# Reading a minibinder interface on an acetyltransferase

The binder covers a mostly helical surface of [ribosomal protein bS18]-alanine N-acetyltransferase from Actinomycetota, where hydrophobic side chains lie among charged ones and neighboring loops.

Target sequence: MMITYRNLTLVDAIAIFELEKEIFGKHAWTLAQVKEELSGSRRLYLGALDDENIVGYAGIAANGESADIHNVAVHGNYRRQGIARRLIARLERWAKDQGAQFALLEMRVGNDEALPLYRSLGYQEISQRKDYYAPGIDAIVMKKELARDGHDS

Starting binder, 88 residues: MSKEELERLARYMRRKALEKVSEEELRERVERLRKKFGPYFDRIERLARRRGLSEEFIFWYFALMSILPEEDAKAVMEFMLENLLPER

All structures and binding outcomes here are computed, with no measured affinity behind them. Edits are always in the binder. Each variant is built from and compared with the reference, the best design so far, which begins as the starting binder.

## Variant 1

What do E5K, K16F and F79Y do together? In binder helix 1, Glu5 hydrogen-bonds to target Thr9 and Lys16 forms a salt bridge with target Glu22. In helix 5, Phe79 nestles among the target's Leu10, Ala13, Ile14, Leu31 and Lys35.

Predicted affinity is far lower, and the binder cannot be placed reliably. Lost polar pairings or a hydroxyl in a greasy pocket could be responsible.

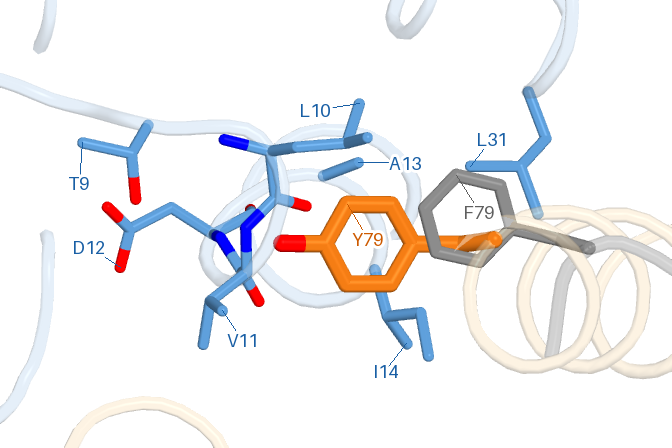
F79Y is laid onto the reference pose near target Leu10, Ile14 and Leu31, with the old side chain gray, the new one orange and target residues blue. In every panel, a dashed line is a polar contact in that particular model; the description keeps to bonds found in a majority of the models.

## Variant 2

How does R15Y fare? Arg15, in helix 1, forms a salt bridge with target Glu52 and hydrogen-bonds to that residue's backbone and to Asn53.

The edit is predicted to impair binding severely, leaving no dependable pose. Tyrosine probably cannot replace a long, positive hydrogen-bond donor at this loop.

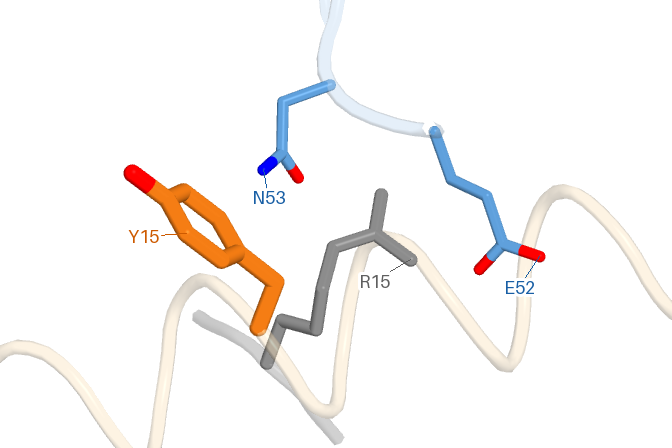
R15Y appears with target Glu52 and Asn53.

## Variant 3

What follows from V76F? Val76, in helix 5, rests against target Ile14.

Predicted affinity falls sharply and the placement becomes uncertain. Phenylalanine keeps the hydrophobic character, so the likely trouble is bulk between closely fitted helices.

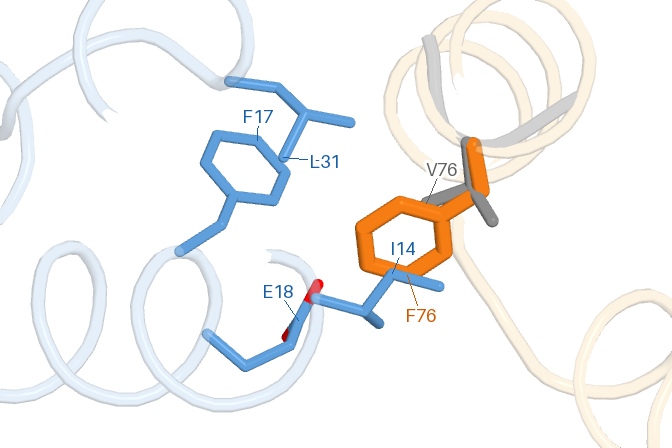
V76F is shown near target Ile14, Phe17 and Leu31.

## Variant 4

What does R15Q do at the arginine that engages target Glu52 and Asn53?

Predicted affinity is much lower, with no trustworthy pose. Glutamine can donate hydrogen bonds, but like tyrosine it is neutral, suggesting that this site needs arginine's charge or geometry.

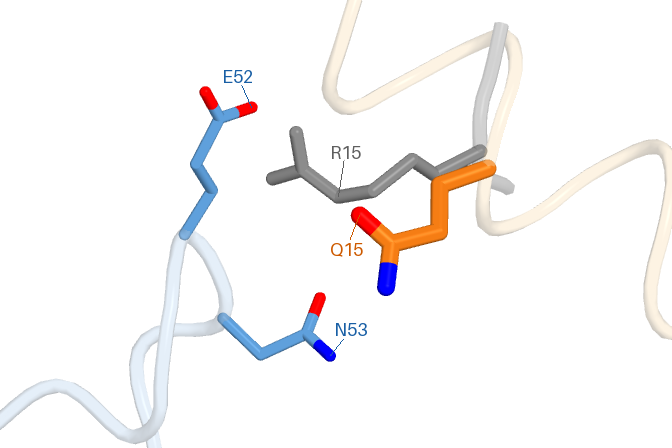
R15Q appears with target Glu52 and Asn53.

## Variant 5

How do E5F and N83W fare? Glu5 touches target Thr9 and Val11, while Asn83, in helix 5, lies against target Leu10 and hydrogen-bonds to Lys35.

The pair is predicted to impair binding greatly, and no clear arrangement emerges. Both edits trade a hydrogen-bonding partner for a large ring, so either could be at fault.

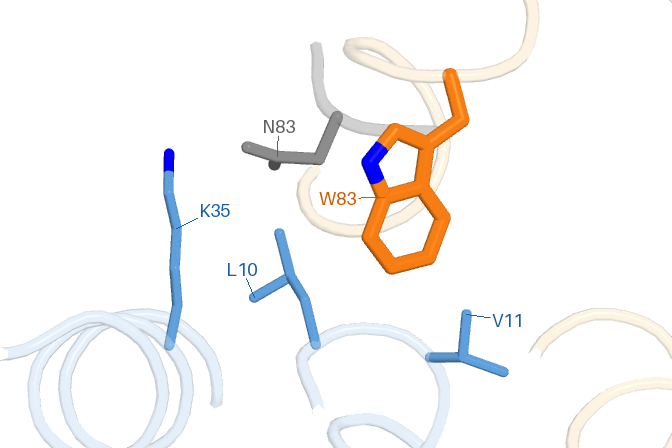
N83W is laid onto the reference pose beside target Leu10, Val11 and Lys35.

## Variant 6

What is the effect of R8D? Arg8, in helix 1, sits near the like-charged target Arg6 and forms a salt bridge with target Asp12.

Predicted affinity drops steeply, without a reliable pose. Facing Asp12 with another acid probably costs more than any attraction to Arg6 returns.

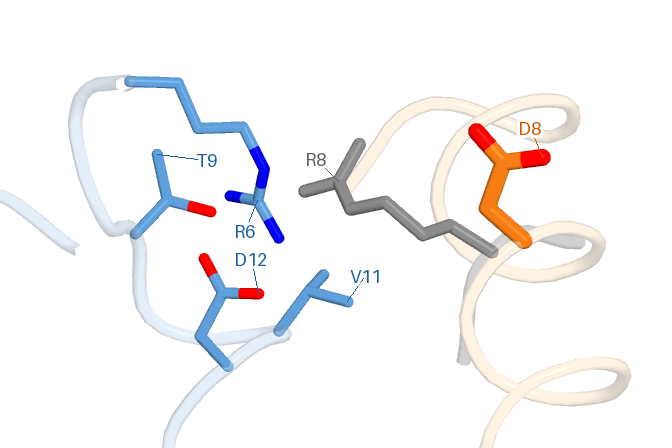
R8D is laid onto the reference pose near target Arg6 and Asp12.

## Variant 7

What happens with R8F, F79H and E82L? Arg8 pairs with target Asp12, Phe79 fills the pocket by target Ile14 and Leu31, and Glu82 grazes target Lys35 from helix 5.

The combination is predicted to impair binding heavily, and the pose is unresolved. It removes a salt bridge and makes the pocket ring more polar, but these effects cannot be separated.

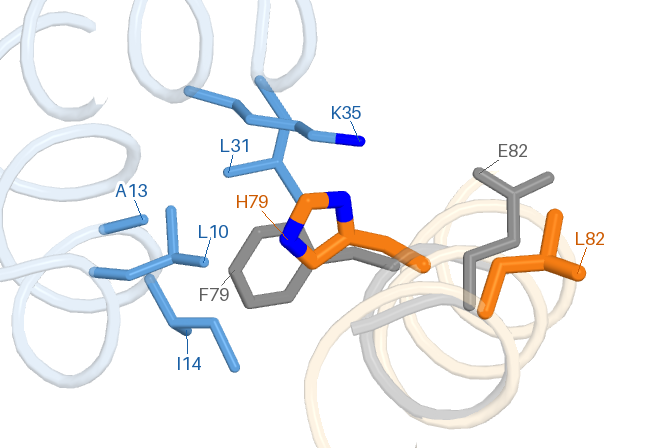
F79H and E82L are laid onto the reference pose near target Ile14, Leu31 and Lys35.

## Variant 8

How does M1V fare? Met1, at the binder's amino terminus, leans on target Val11.

Predicted affinity is higher, and this becomes the reference. Val1 touches the same residue, so the contacts do not explain the gain, though a less flexible side chain may settle more easily.

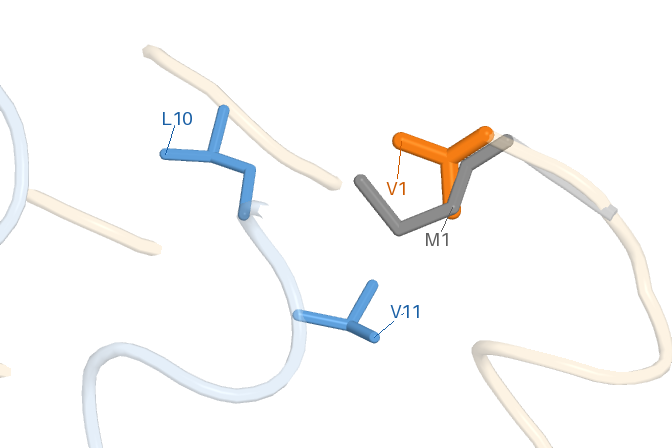
M1V is shown beside target Leu10 and Val11.

## Variant 9

What do E5K, Y12F and F79V do? Glu5 hydrogen-bonds to target Thr9, Tyr12 lies on target Ile14 and Ala15 from helix 1, and Phe79 occupies its pocket.

Predicted affinity is far lower, with no credible placement. An underfilled pocket is plausible, although the other edits may contribute.

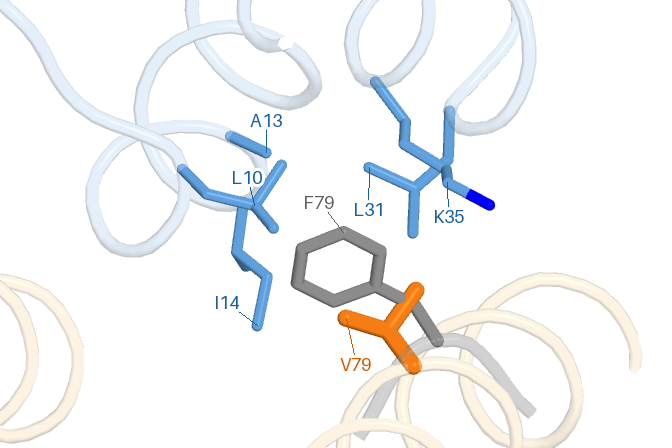
F79V is laid onto the reference pose among target Leu10, Ile14 and Leu31.

## Variant 10

What comes of K20R and L81I? Neither Lys20 in helix 1 nor Leu81 in helix 5 steadily touches the target.

The pair is predicted to improve binding, and both edits enter the reference. Arg20 just brushes target Glu18, while Ile81 stays off the interface. Binder Val76 and Leu84 gain contacts with target Phe17 and Leu10, respectively, and Glu5 loses its hydrogen bond. A small shift toward hydrophobic contact may explain the gain, which neither edit can claim alone.

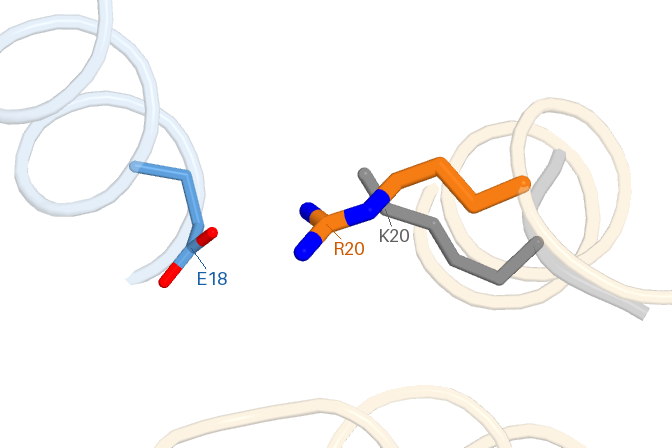
K20R appears with target Glu18.

## Variant 11

How do A10G, Y12F and R32K fare? Tyr12 now touches target Ala15, while Ala10 in helix 1 and Arg32 in helix 2 make no lasting target contact.

Predicted affinity rises, and all three edits join the reference. Phe12 spreads across the target's Ile14, Ala15 and Glu18, while Gly10 and Lys32 remain out of contact. Shedding the hydroxyl may let the ring lie closer, but Y12F is not tested alone.

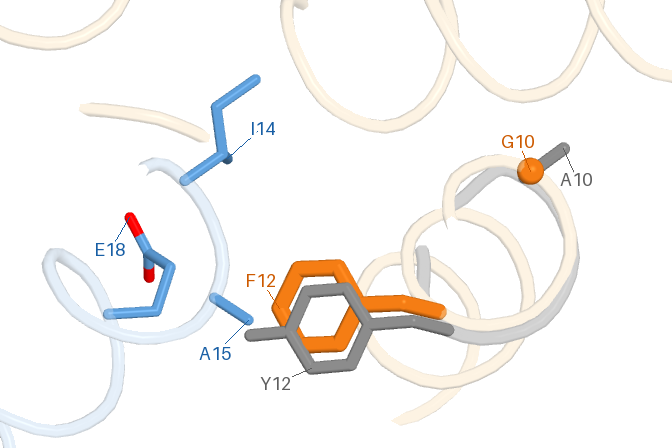
Y12F and A10G are shown with target Ile14, Ala15 and Glu18.

## Variant 12

What follows from G38Q, D72E and N83L? Gly38, in helix 3, is off the interface. Asp72, in helix 5, touches target Phe17 and forms a salt bridge with Lys21, and Asn83 hydrogen-bonds to target Lys35.

Predicted affinity is much lower. Glu72 keeps the bridge but approaches the like-charged target Glu18, and Leu83 exchanges Lys35 for target Val11. Repulsion and the lost hydrogen bond could both contribute.

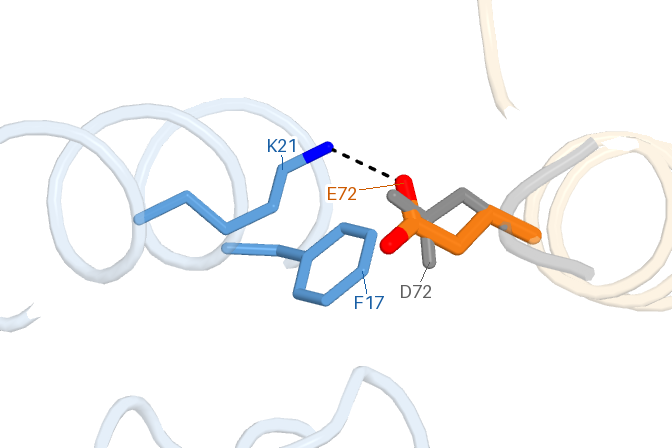
D72E appears with target Phe17 and Lys21.

## Variant 13

What do R27K and N83L do? Arg27, in helix 2, has no steady target contact, whereas Asn83 holds target Lys35.

They are predicted to impair binding greatly. Lys27 stays off the interface, and Leu83 touches target Leu10 instead of Lys35. That greasy contact seems a poor substitute for the hydrogen bond.

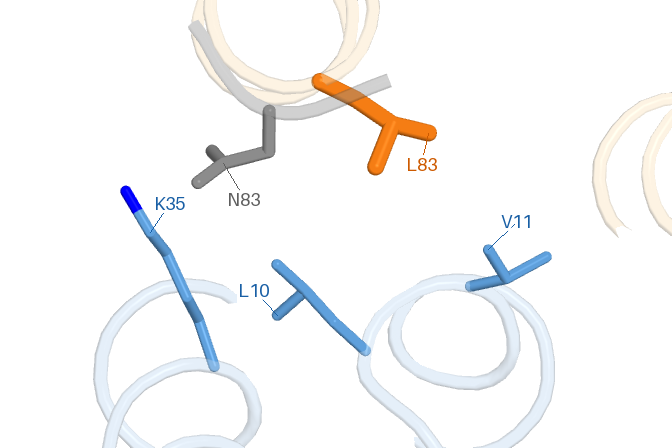
N83L is shown near target Leu10, Val11 and Lys35.

## Variant 14

How do S2T and F79V fare? Ser2, in the terminal loop, makes no regular target contact, and Phe79 spans the pocket.

Predicted affinity plunges. Val79 reaches only target Ile14 and Leu31, and binder Asn83 loses its hydrogen bond to target Lys35. The smaller side chain probably leaves a gap that unsettles helix 5.

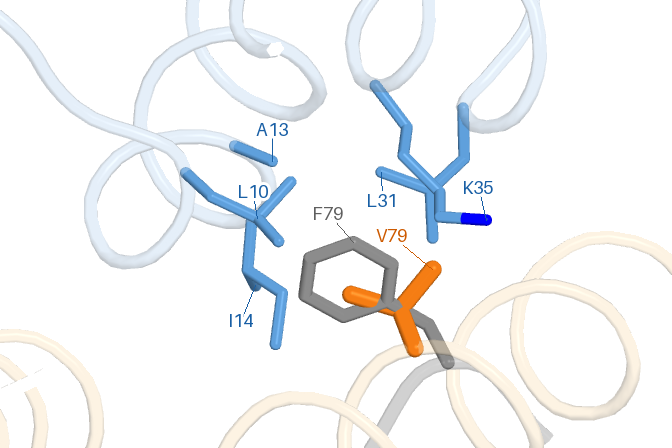
F79V appears among target Leu10, Ala13, Ile14, Leu31 and Lys35.

## Variant 15

What does F79V do by itself, replacing the ring that reaches from target Leu10 to Lys35?

Predicted affinity is far lower, and no dependable pose remains. This edit alone suffices for a large loss, supporting the inference that the pocket needs the ring's volume.

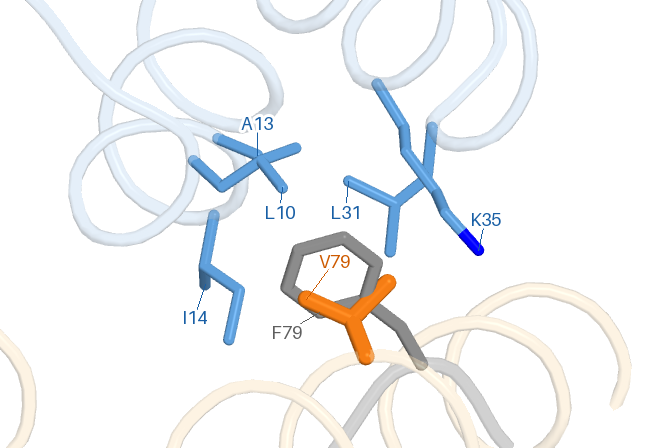
F79V is shown with target Leu10, Ile14 and Leu31.

## Variant 16

What comes of V21A and N83L? Val21 sits in a binder loop without steady target contact, and Asn83 bonds to target Lys35.

The pair is predicted to impair binding severely. Leu83 meets target Leu10 and Val11 but releases Lys35, while binder Val76 loses target Phe17. Helix 5 may shift without its polar tether.

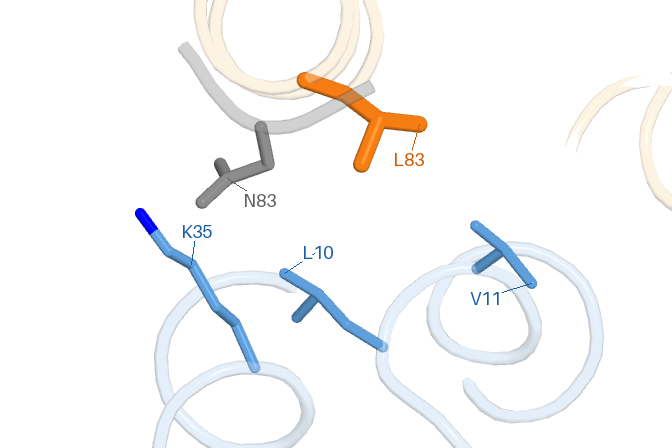
N83L appears with target Leu10, Val11 and Lys35.

## Variant 17

How do D72E and N83L fare together? Asp72 pairs with target Lys21, and Asn83 with target Lys35.

Predicted affinity is much lower. Glu72 keeps its bridge but again nears target Glu18, and Leu83 turns to target Val11. The loss in variant 12 therefore does not require G38Q, though the role of D72E remains unclear.

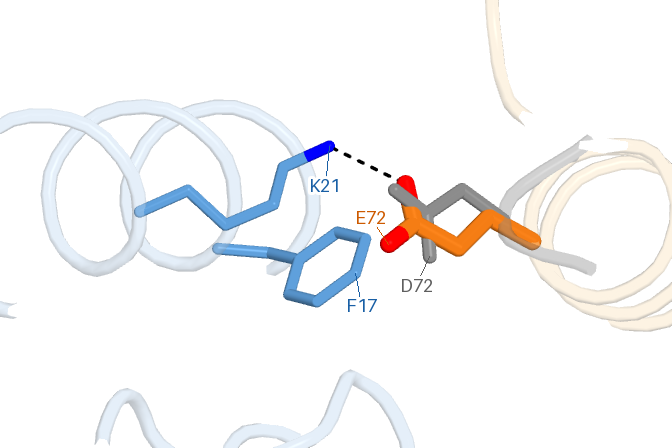
D72E is shown beside target Phe17 and Lys21.

## Variant 18

What happens with N83L and P86M? Asn83 hydrogen-bonds to target Lys35, while Pro86, in the binder's tail, has no steady target contact.

Predicted affinity falls a long way, even though Leu83 touches target Val11 and Met86 reaches target Leu10. N83L is never tested alone, but every variant carrying it fares poorly, which points to the lost Lys35 bond.

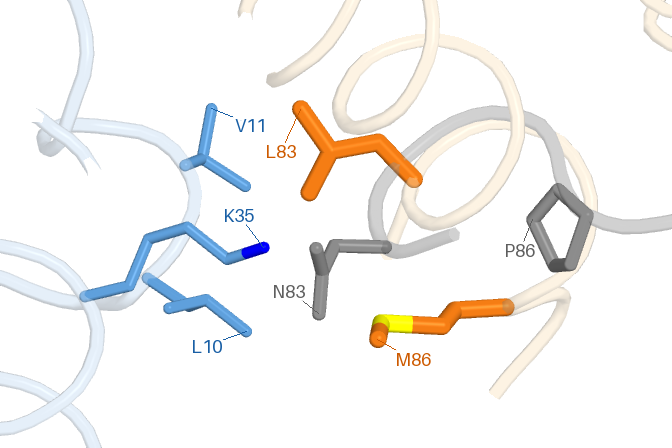
N83L and P86M appear with target Leu10, Val11 and Lys35.

## The resulting design

Variant 11 is the best overall, carrying M1V, A10G, Y12F, K20R, R32K and L81I. Its interface is modelled with confidence, and its predicted affinity is far higher than the starting binder's.

Final sequence: VSKEELERLGRFMRRKALERVSEEELRERVEKLRKKFGPYFDRIERLARRRGLSEEFIFWYFALMSILPEEDAKAVMEFMIENLLPER

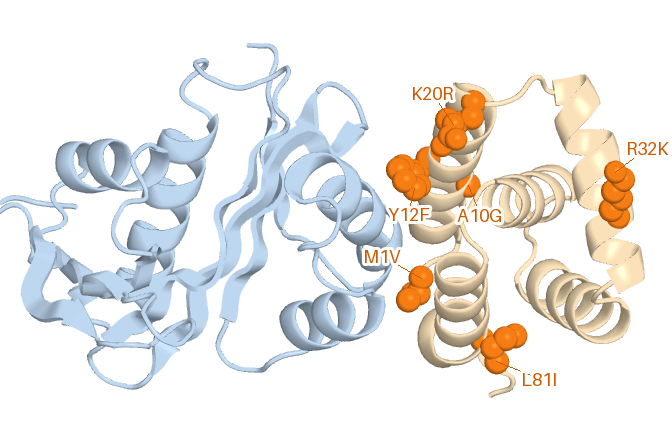
The final complex shows the target in pale blue and the binder in pale orange, with side chains that differ from the start as orange spheres.

## What this target wants

The predictions favor a close hydrophobic fit around target Ile14: Phe79 filling the pocket, a compact Val76 beside it and, less certainly, phenylalanine at binder position 12. Valine at position 1 suits target Val11.

Around that core, they favor binder Arg8 facing target Asp12, Arg15 engaging target Glu52 and Asn53, and Asn83 bonding to target Lys35. Binder Lys16 and Asp72 pair with target Glu22 and Lys21, respectively, though neither is tested alone.

The predictions argue against shrinking Phe79, adding an aromatic ring at position 76, making position 8 acidic, neutralizing Arg15 or trading Asn83 for a greasy side chain.